# Shaping a minibinder against ribosomal protein uL29

The target is large ribosomal subunit protein uL29 from a Planctomycetota bacterium: MTFDALRGQPEKELQAKQNQLAQENFKAQFTTEAMTPQRGTEIRNRRRELARIRTVLEGRKALERAKAEEQTIEGKLKLLGKPHEGDQAQKRSRTKLKNRLSQVKRTIRELDALSKGK

The starting binder has 72 residues: SNKKEQLEQAKQEAEEDEKDLQVLMKFLKLILKTNPSSSEKKKVKENLQSFEEELQQVKKEMKKINKLMQQQ

A model of the two together, with the target as the first chain:
């Protein structure tokens, strides 16, 4: 299955495939069959597909984590309100939050684009 | 005839693998920007190293395919 096809799959289907491939590799460890070139190729292909599935799932988790951080930062900025004149500590805190928010929003856009295949 | 066609197909598959690996590595680098836990960060770095090793293998395979195609 191509990576483009993997990126389009629902999370439940990816998790099921991950479990299936992990089980197949686990069973391969306990077989009494002799190692053949074909069997070696199958094990390598399963490992490669597992790594790809894990990367997509981890990317989706990271996207949700970034969205949660975005909401947290926006809430903190709301609670701080507008800087009172002369309150340098509040101004510095607000600037740090705005800078991090910009970085998080950029990361969300890039992760979302990669998840969808442009 | 059949060998030349098999070599051309193998080259195309290797080129697609290289493209996929580059996208996968970009994914992992972006995940690191989301401040994962120390345990997640270690797993992401291990996966990144594994994809880098796979990319090197794909590049070596492409060189072998190109050499064999010159002999055809």

The site is mostly helical. Target residues F3, T55, G59, A62, L111 and L114 form an uncharged surface facing the binder's first helix, while charged R48, R52, E58 and R65 lie within reach of its second. All structures here are modelled, so every effect on binding is a prediction rather than a measurement.

## L24N and P36I

Binder L24 rests against target F3, R52 and T55, while loop residue P36 grazes target R65. What is the likely effect of L24N with P36I?

Likely a loss in binding. I36 leans on R65, but N24 keeps only T55, now with a hydrogen bond. That bond probably cannot repay the lost nonpolar contact.

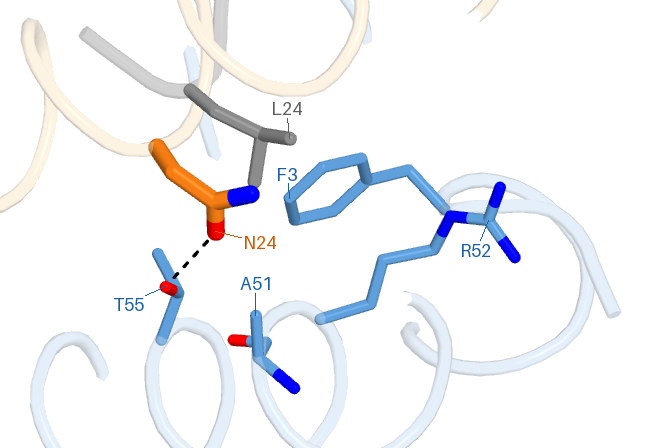
L24N near target F3, R52 and T55, with the old side chain gray, the new one orange and target residues blue. Each close-up shows one of several predicted models, with close polar atoms joined by dashes; the discussion ignores those that don't recur across predictions.

## E16Q and K43R

Neither E16 nor K43 of the binder touches the target steadily. Would you expect E16Q with K43R to destabilise the complex?

No, it is likely stabilised, and this becomes the working design. Q16 remains free, while R43 forms a salt bridge with target E58, a plausible source of the gain.

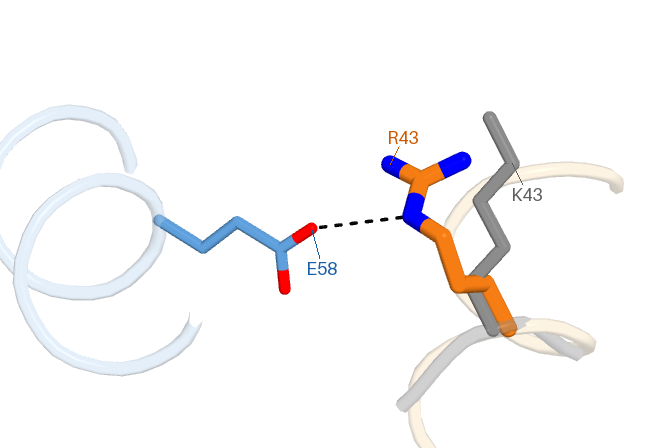
K43R beside target E58.

## D20I and T34Y

Binder D20 touches target F3, and T34 meets A62 and hydrogen-bonds to R65. How would affinity compare with D20I and T34Y?

Predicted affinity is far lower. I20 keeps F3, but Y34 trades its partners for target T107, and the binder shifts, loosening other contacts with F3 and L114. The ring may be too bulky here.

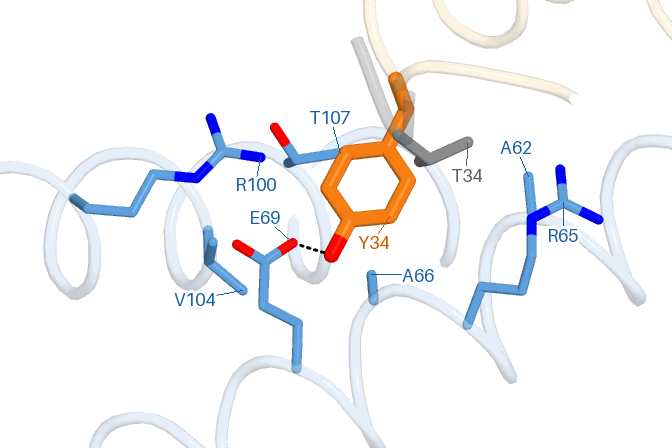
T34Y among target A62, R65 and T107.

## L24V and E40D

Binder L24 spans target F3, R52 and T55, and E40 pairs with R65. Is shortening both, through L24V and E40D, worth it?

Probably not: binding is predicted to fall steeply. V24 misses T55, and D40 loses its salt bridge and sits near the like-charged target E58. Both mutations may sacrifice needed reach.

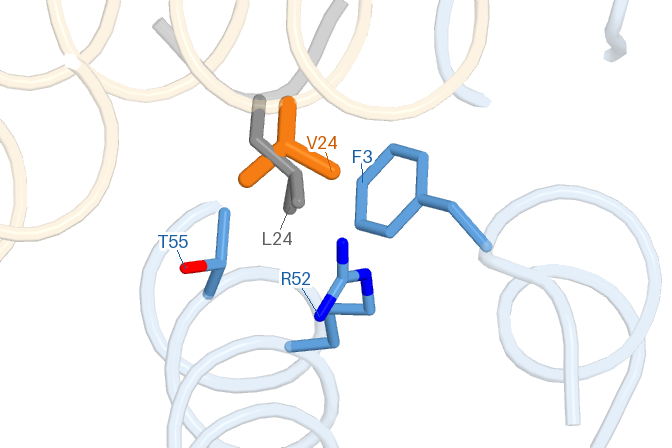
L24V against target F3, R52 and T55.

## D17E and R43E

Binder D17 has no steady partner, while R43 bridges to target E58. Do D17E and R43E improve binding, or are they a liability?

Neither: the pair is predicted to be neutral. E43 loses its bridge and E17 gains one with target R52, so the effects may cancel. The working design stays.

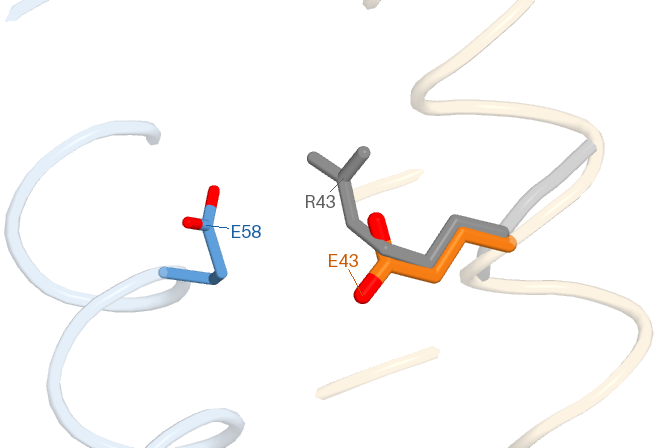
R43E beside target E58.

## L24F and K26Q

Binder L24 contacts target F3, R52 and T55, and K26 lies against L114. What should L24F with K26Q do?

Likely nothing much to binding, so neither is kept. F24 adds target T2 and L6, and Q26 retains L114. There seems to be room for a ring at 24, without evident reward.

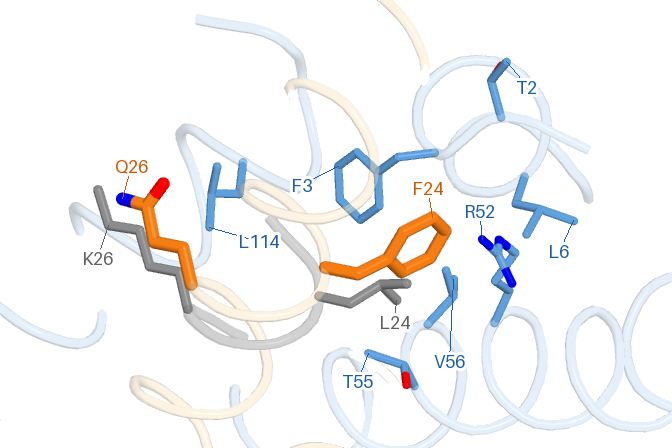
L24F and K26Q near target T2, F3, L6, R52, T55 and L114.

## F27D and E54D

Binder F27 nestles among target F3, T55, G59, L111, L114 and S115, while E54 lies along R48. Would F27D with E54D destabilise the complex?

Yes, severely, in the prediction. D27 retains only T55 and L114, and D54 hardly reaches the target. Putting a charge into a largely nonpolar pocket is probably costly.

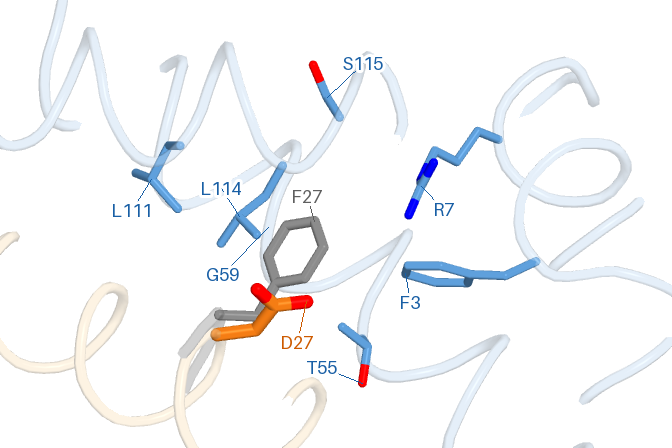
F27D among target F3, T55, G59, L111 and L114.

## V23F and L30M

Binder V23 touches target F3, and L30 meets E110, L111 and L114. Imagine a candidate differing only by V23F and L30M: how does its affinity compare?

Computed affinity is much lower. Both new residues keep the same partners, so the contacts leave this unexplained.

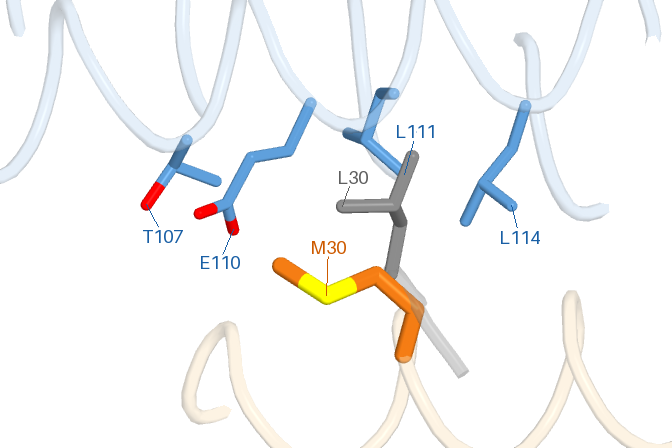
L30M beside target E110, L111 and L114.

## L28F and R43K

Binder L28 sits on target T55, and R43 pairs with E58. Are L28F and R43K worth making?

Probably not, as a large drop in binding is predicted. F28 adds target R54, but K43 loses the bridge, and binder K26 and F27 part from L114 and F3 respectively. The ring may disturb the helix's seating, compounding the lost charge pair.

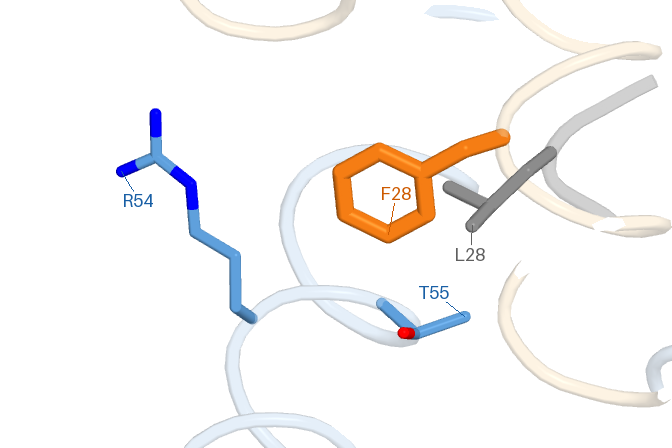
L28F near target R54 and T55.

## F27M

Binder F27 fills the pocket lined by target F3, T55, G59, L111, L114 and S115. Is F27M a help or a liability?

It improves predicted binding and joins the working design. M27 holds steadily only to L111 and L114, while binder L30 exchanges L114 for T107. Fewer contacts hardly explain a gain, though a flexible nonpolar chain may fit with less strain.

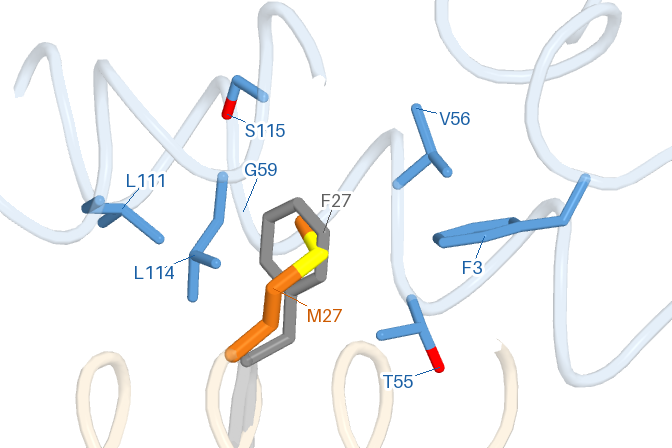
F27M among target F3, T55, G59, L111 and L114.

## V23L and V44A

Binder V23 now touches target F3 and L114, and V44 just brushes E58. What is the likely effect of V23L with V44A?

Likely a gain in binding, and both are carried forward. L23 keeps the same partners, and A44 has none. Binder M27 now reaches F3, and D20 hydrogen-bonds to its backbone, suggesting a snugger fit around this target residue.

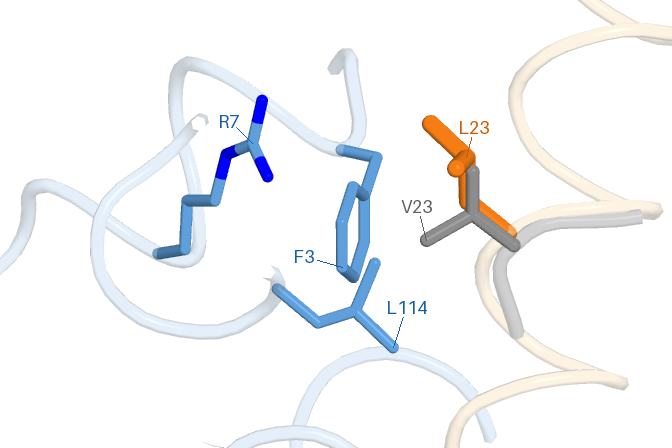
V23L near target F3 and L114.

## F51D and E54D

Binder F51 covers target A51, R52 and T55, while E54 forms salt bridges with R48 and R52. Would you expect F51D with E54D to destabilise the complex?

Yes, that is the prediction. D51 loses steady contact, and D54 bridges only to R48. Even beside arginines, negative charge apparently cannot replace shape and reach.

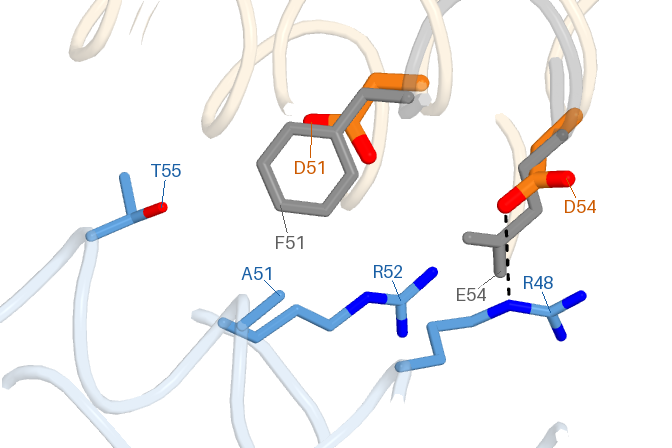
F51D and E54D facing target R48, A51, R52 and T55.

## L28N and K33L

Binder L28 touches target T55, and the backbone of K33 hydrogen-bonds to R100. How would affinity compare with L28N and K33L?

Predicted affinity is roughly unchanged, and the working design stands. N28 hydrogen-bonds to T55, perhaps offsetting lost packing, and L33 keeps the backbone bond, which needs no particular side chain.

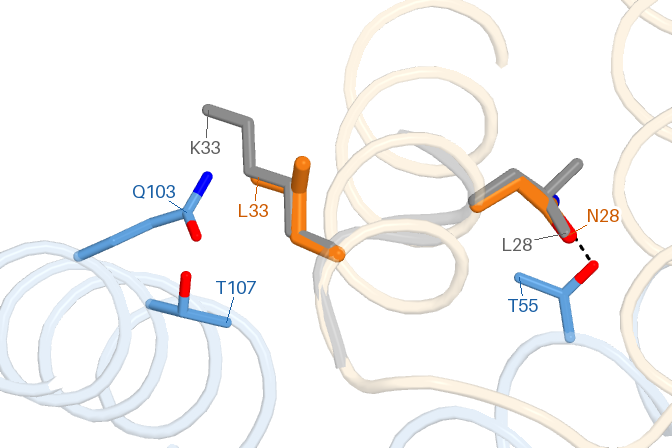
L28N and K33L near target T55, Q103 and T107.

## L24A and E54N

Binder L24 contacts target F3, R52 and T55, and E54 pairs with R48 and R52. Is L24A with E54N worthwhile?

Probably not, since binding is predicted to fall. A24 reaches only F3, and uncharged N54 touches R48 without either salt bridge. Both losses may contribute.

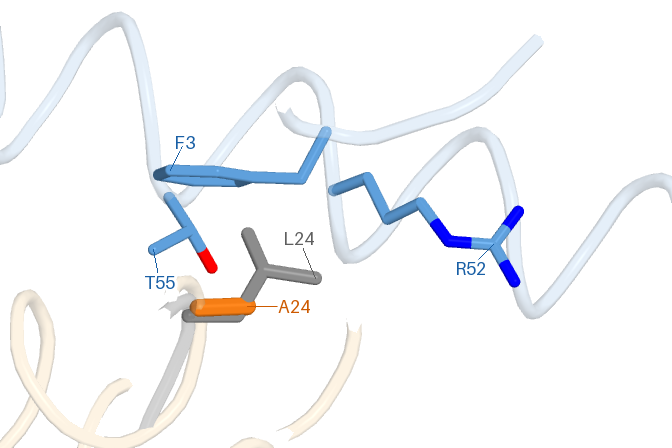
L24A facing target F3, R52 and T55.

## K26H

Binder K26 lies against target L114. Does K26H help binding or harm it?

Neither, by prediction, so lysine stays. H26 keeps L114 and adds a hydrogen bond to target E110, which may earn little if water competes for it.

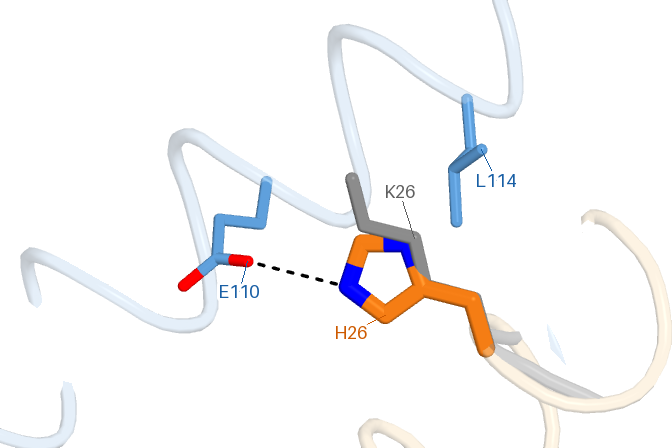
K26H beside target E110 and L114.

## N35Q

Binder N35, in the loop, skims target R65, E69 and R100. What would N35Q do?

Likely no real change in binding, and it is not adopted. Q35 is just as loosely engaged, suggesting that this position contributes little.

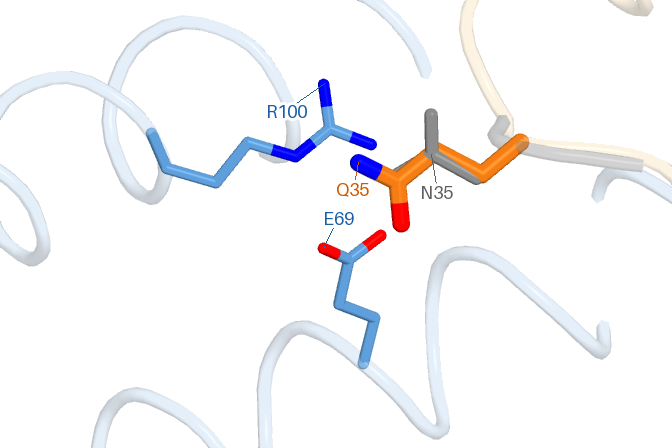
N35Q near target E69 and R100.

## Q16N and I31R

Binder Q16 now touches target T2, and I31 sits over E58, G59 and A62. Would Q16N with I31R destabilise the complex?

Yes, it likely would. N16 loses T2, while R31 keeps its neighbours and gains a salt bridge to E58. That bridge may not cover the cost of the lost contact or of partly burying a charge.

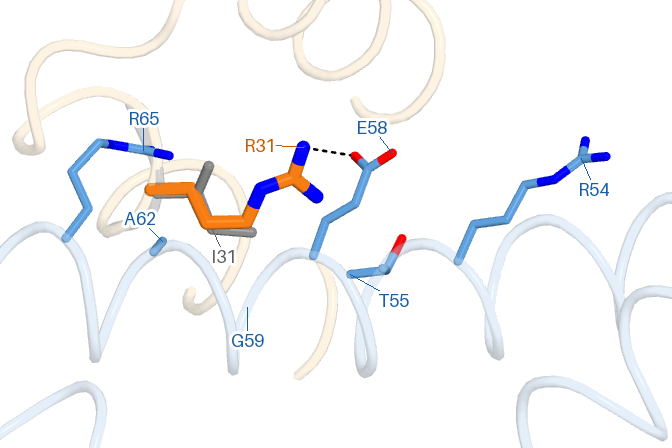
I31R over target E58, G59 and A62.

## D20T and I31V

Binder D20 touches target T2 and F3 and hydrogen-bonds to F3's backbone, while I31 covers E58, G59 and A62. How would a candidate with D20T and I31V compare?

Its predicted affinity is comparable, so neither is kept. T20 preserves the contacts and the bond, and V31 retains only A62. Position 20 apparently needs no charge, and 31 seems to tolerate trimming.

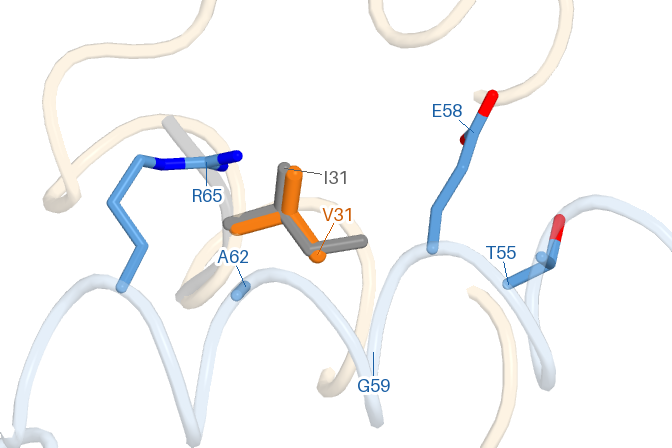
I31V near target E58, G59 and A62.

## What this target wants

The best design carries E16Q, V23L, F27M, K43R and V44A: SNKKEQLEQAKQEAEQDEKDLQLLMKMLKLILKTNPSSSEKKRAKENLQSFEEELQQVKKEMKKINKLMQQQ

It is predicted to bind far better than the starting binder, with a confidently modelled interface.

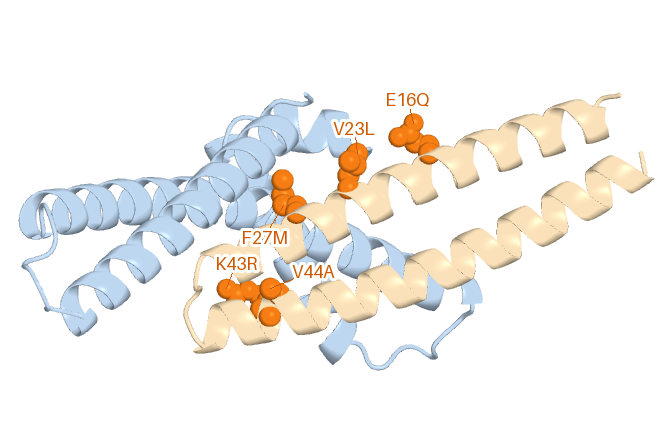
The final complex, with the target pale blue, the binder pale orange and mutated side chains as orange spheres.

The predictions favor a nonpolar face on the binder's first helix: leucine at 23, 24 and 30, methionine at 27, and isoleucine or valine at 31, covering target F3, T55, A62, L111 and L114. On the second helix, F51 extends that cover to target A51 and R52.

Around this face, they favor long charged side chains: binder E40 for target K61 and R65, R43 for E58, and E54 for R48 and R52. Small polar residues suit binder positions 20 and 34, which hydrogen-bond to the target's F3 backbone and R65. Positions 26, 33 and 35 appear more forgiving.

The predictions argue against charges at binder positions 27, 31 and 51, shorter side chains at 24, 40 and 54, and aromatic rings at 23, 28 and 34. Each of these warnings comes from paired mutations, so the individual costs remain uncertain.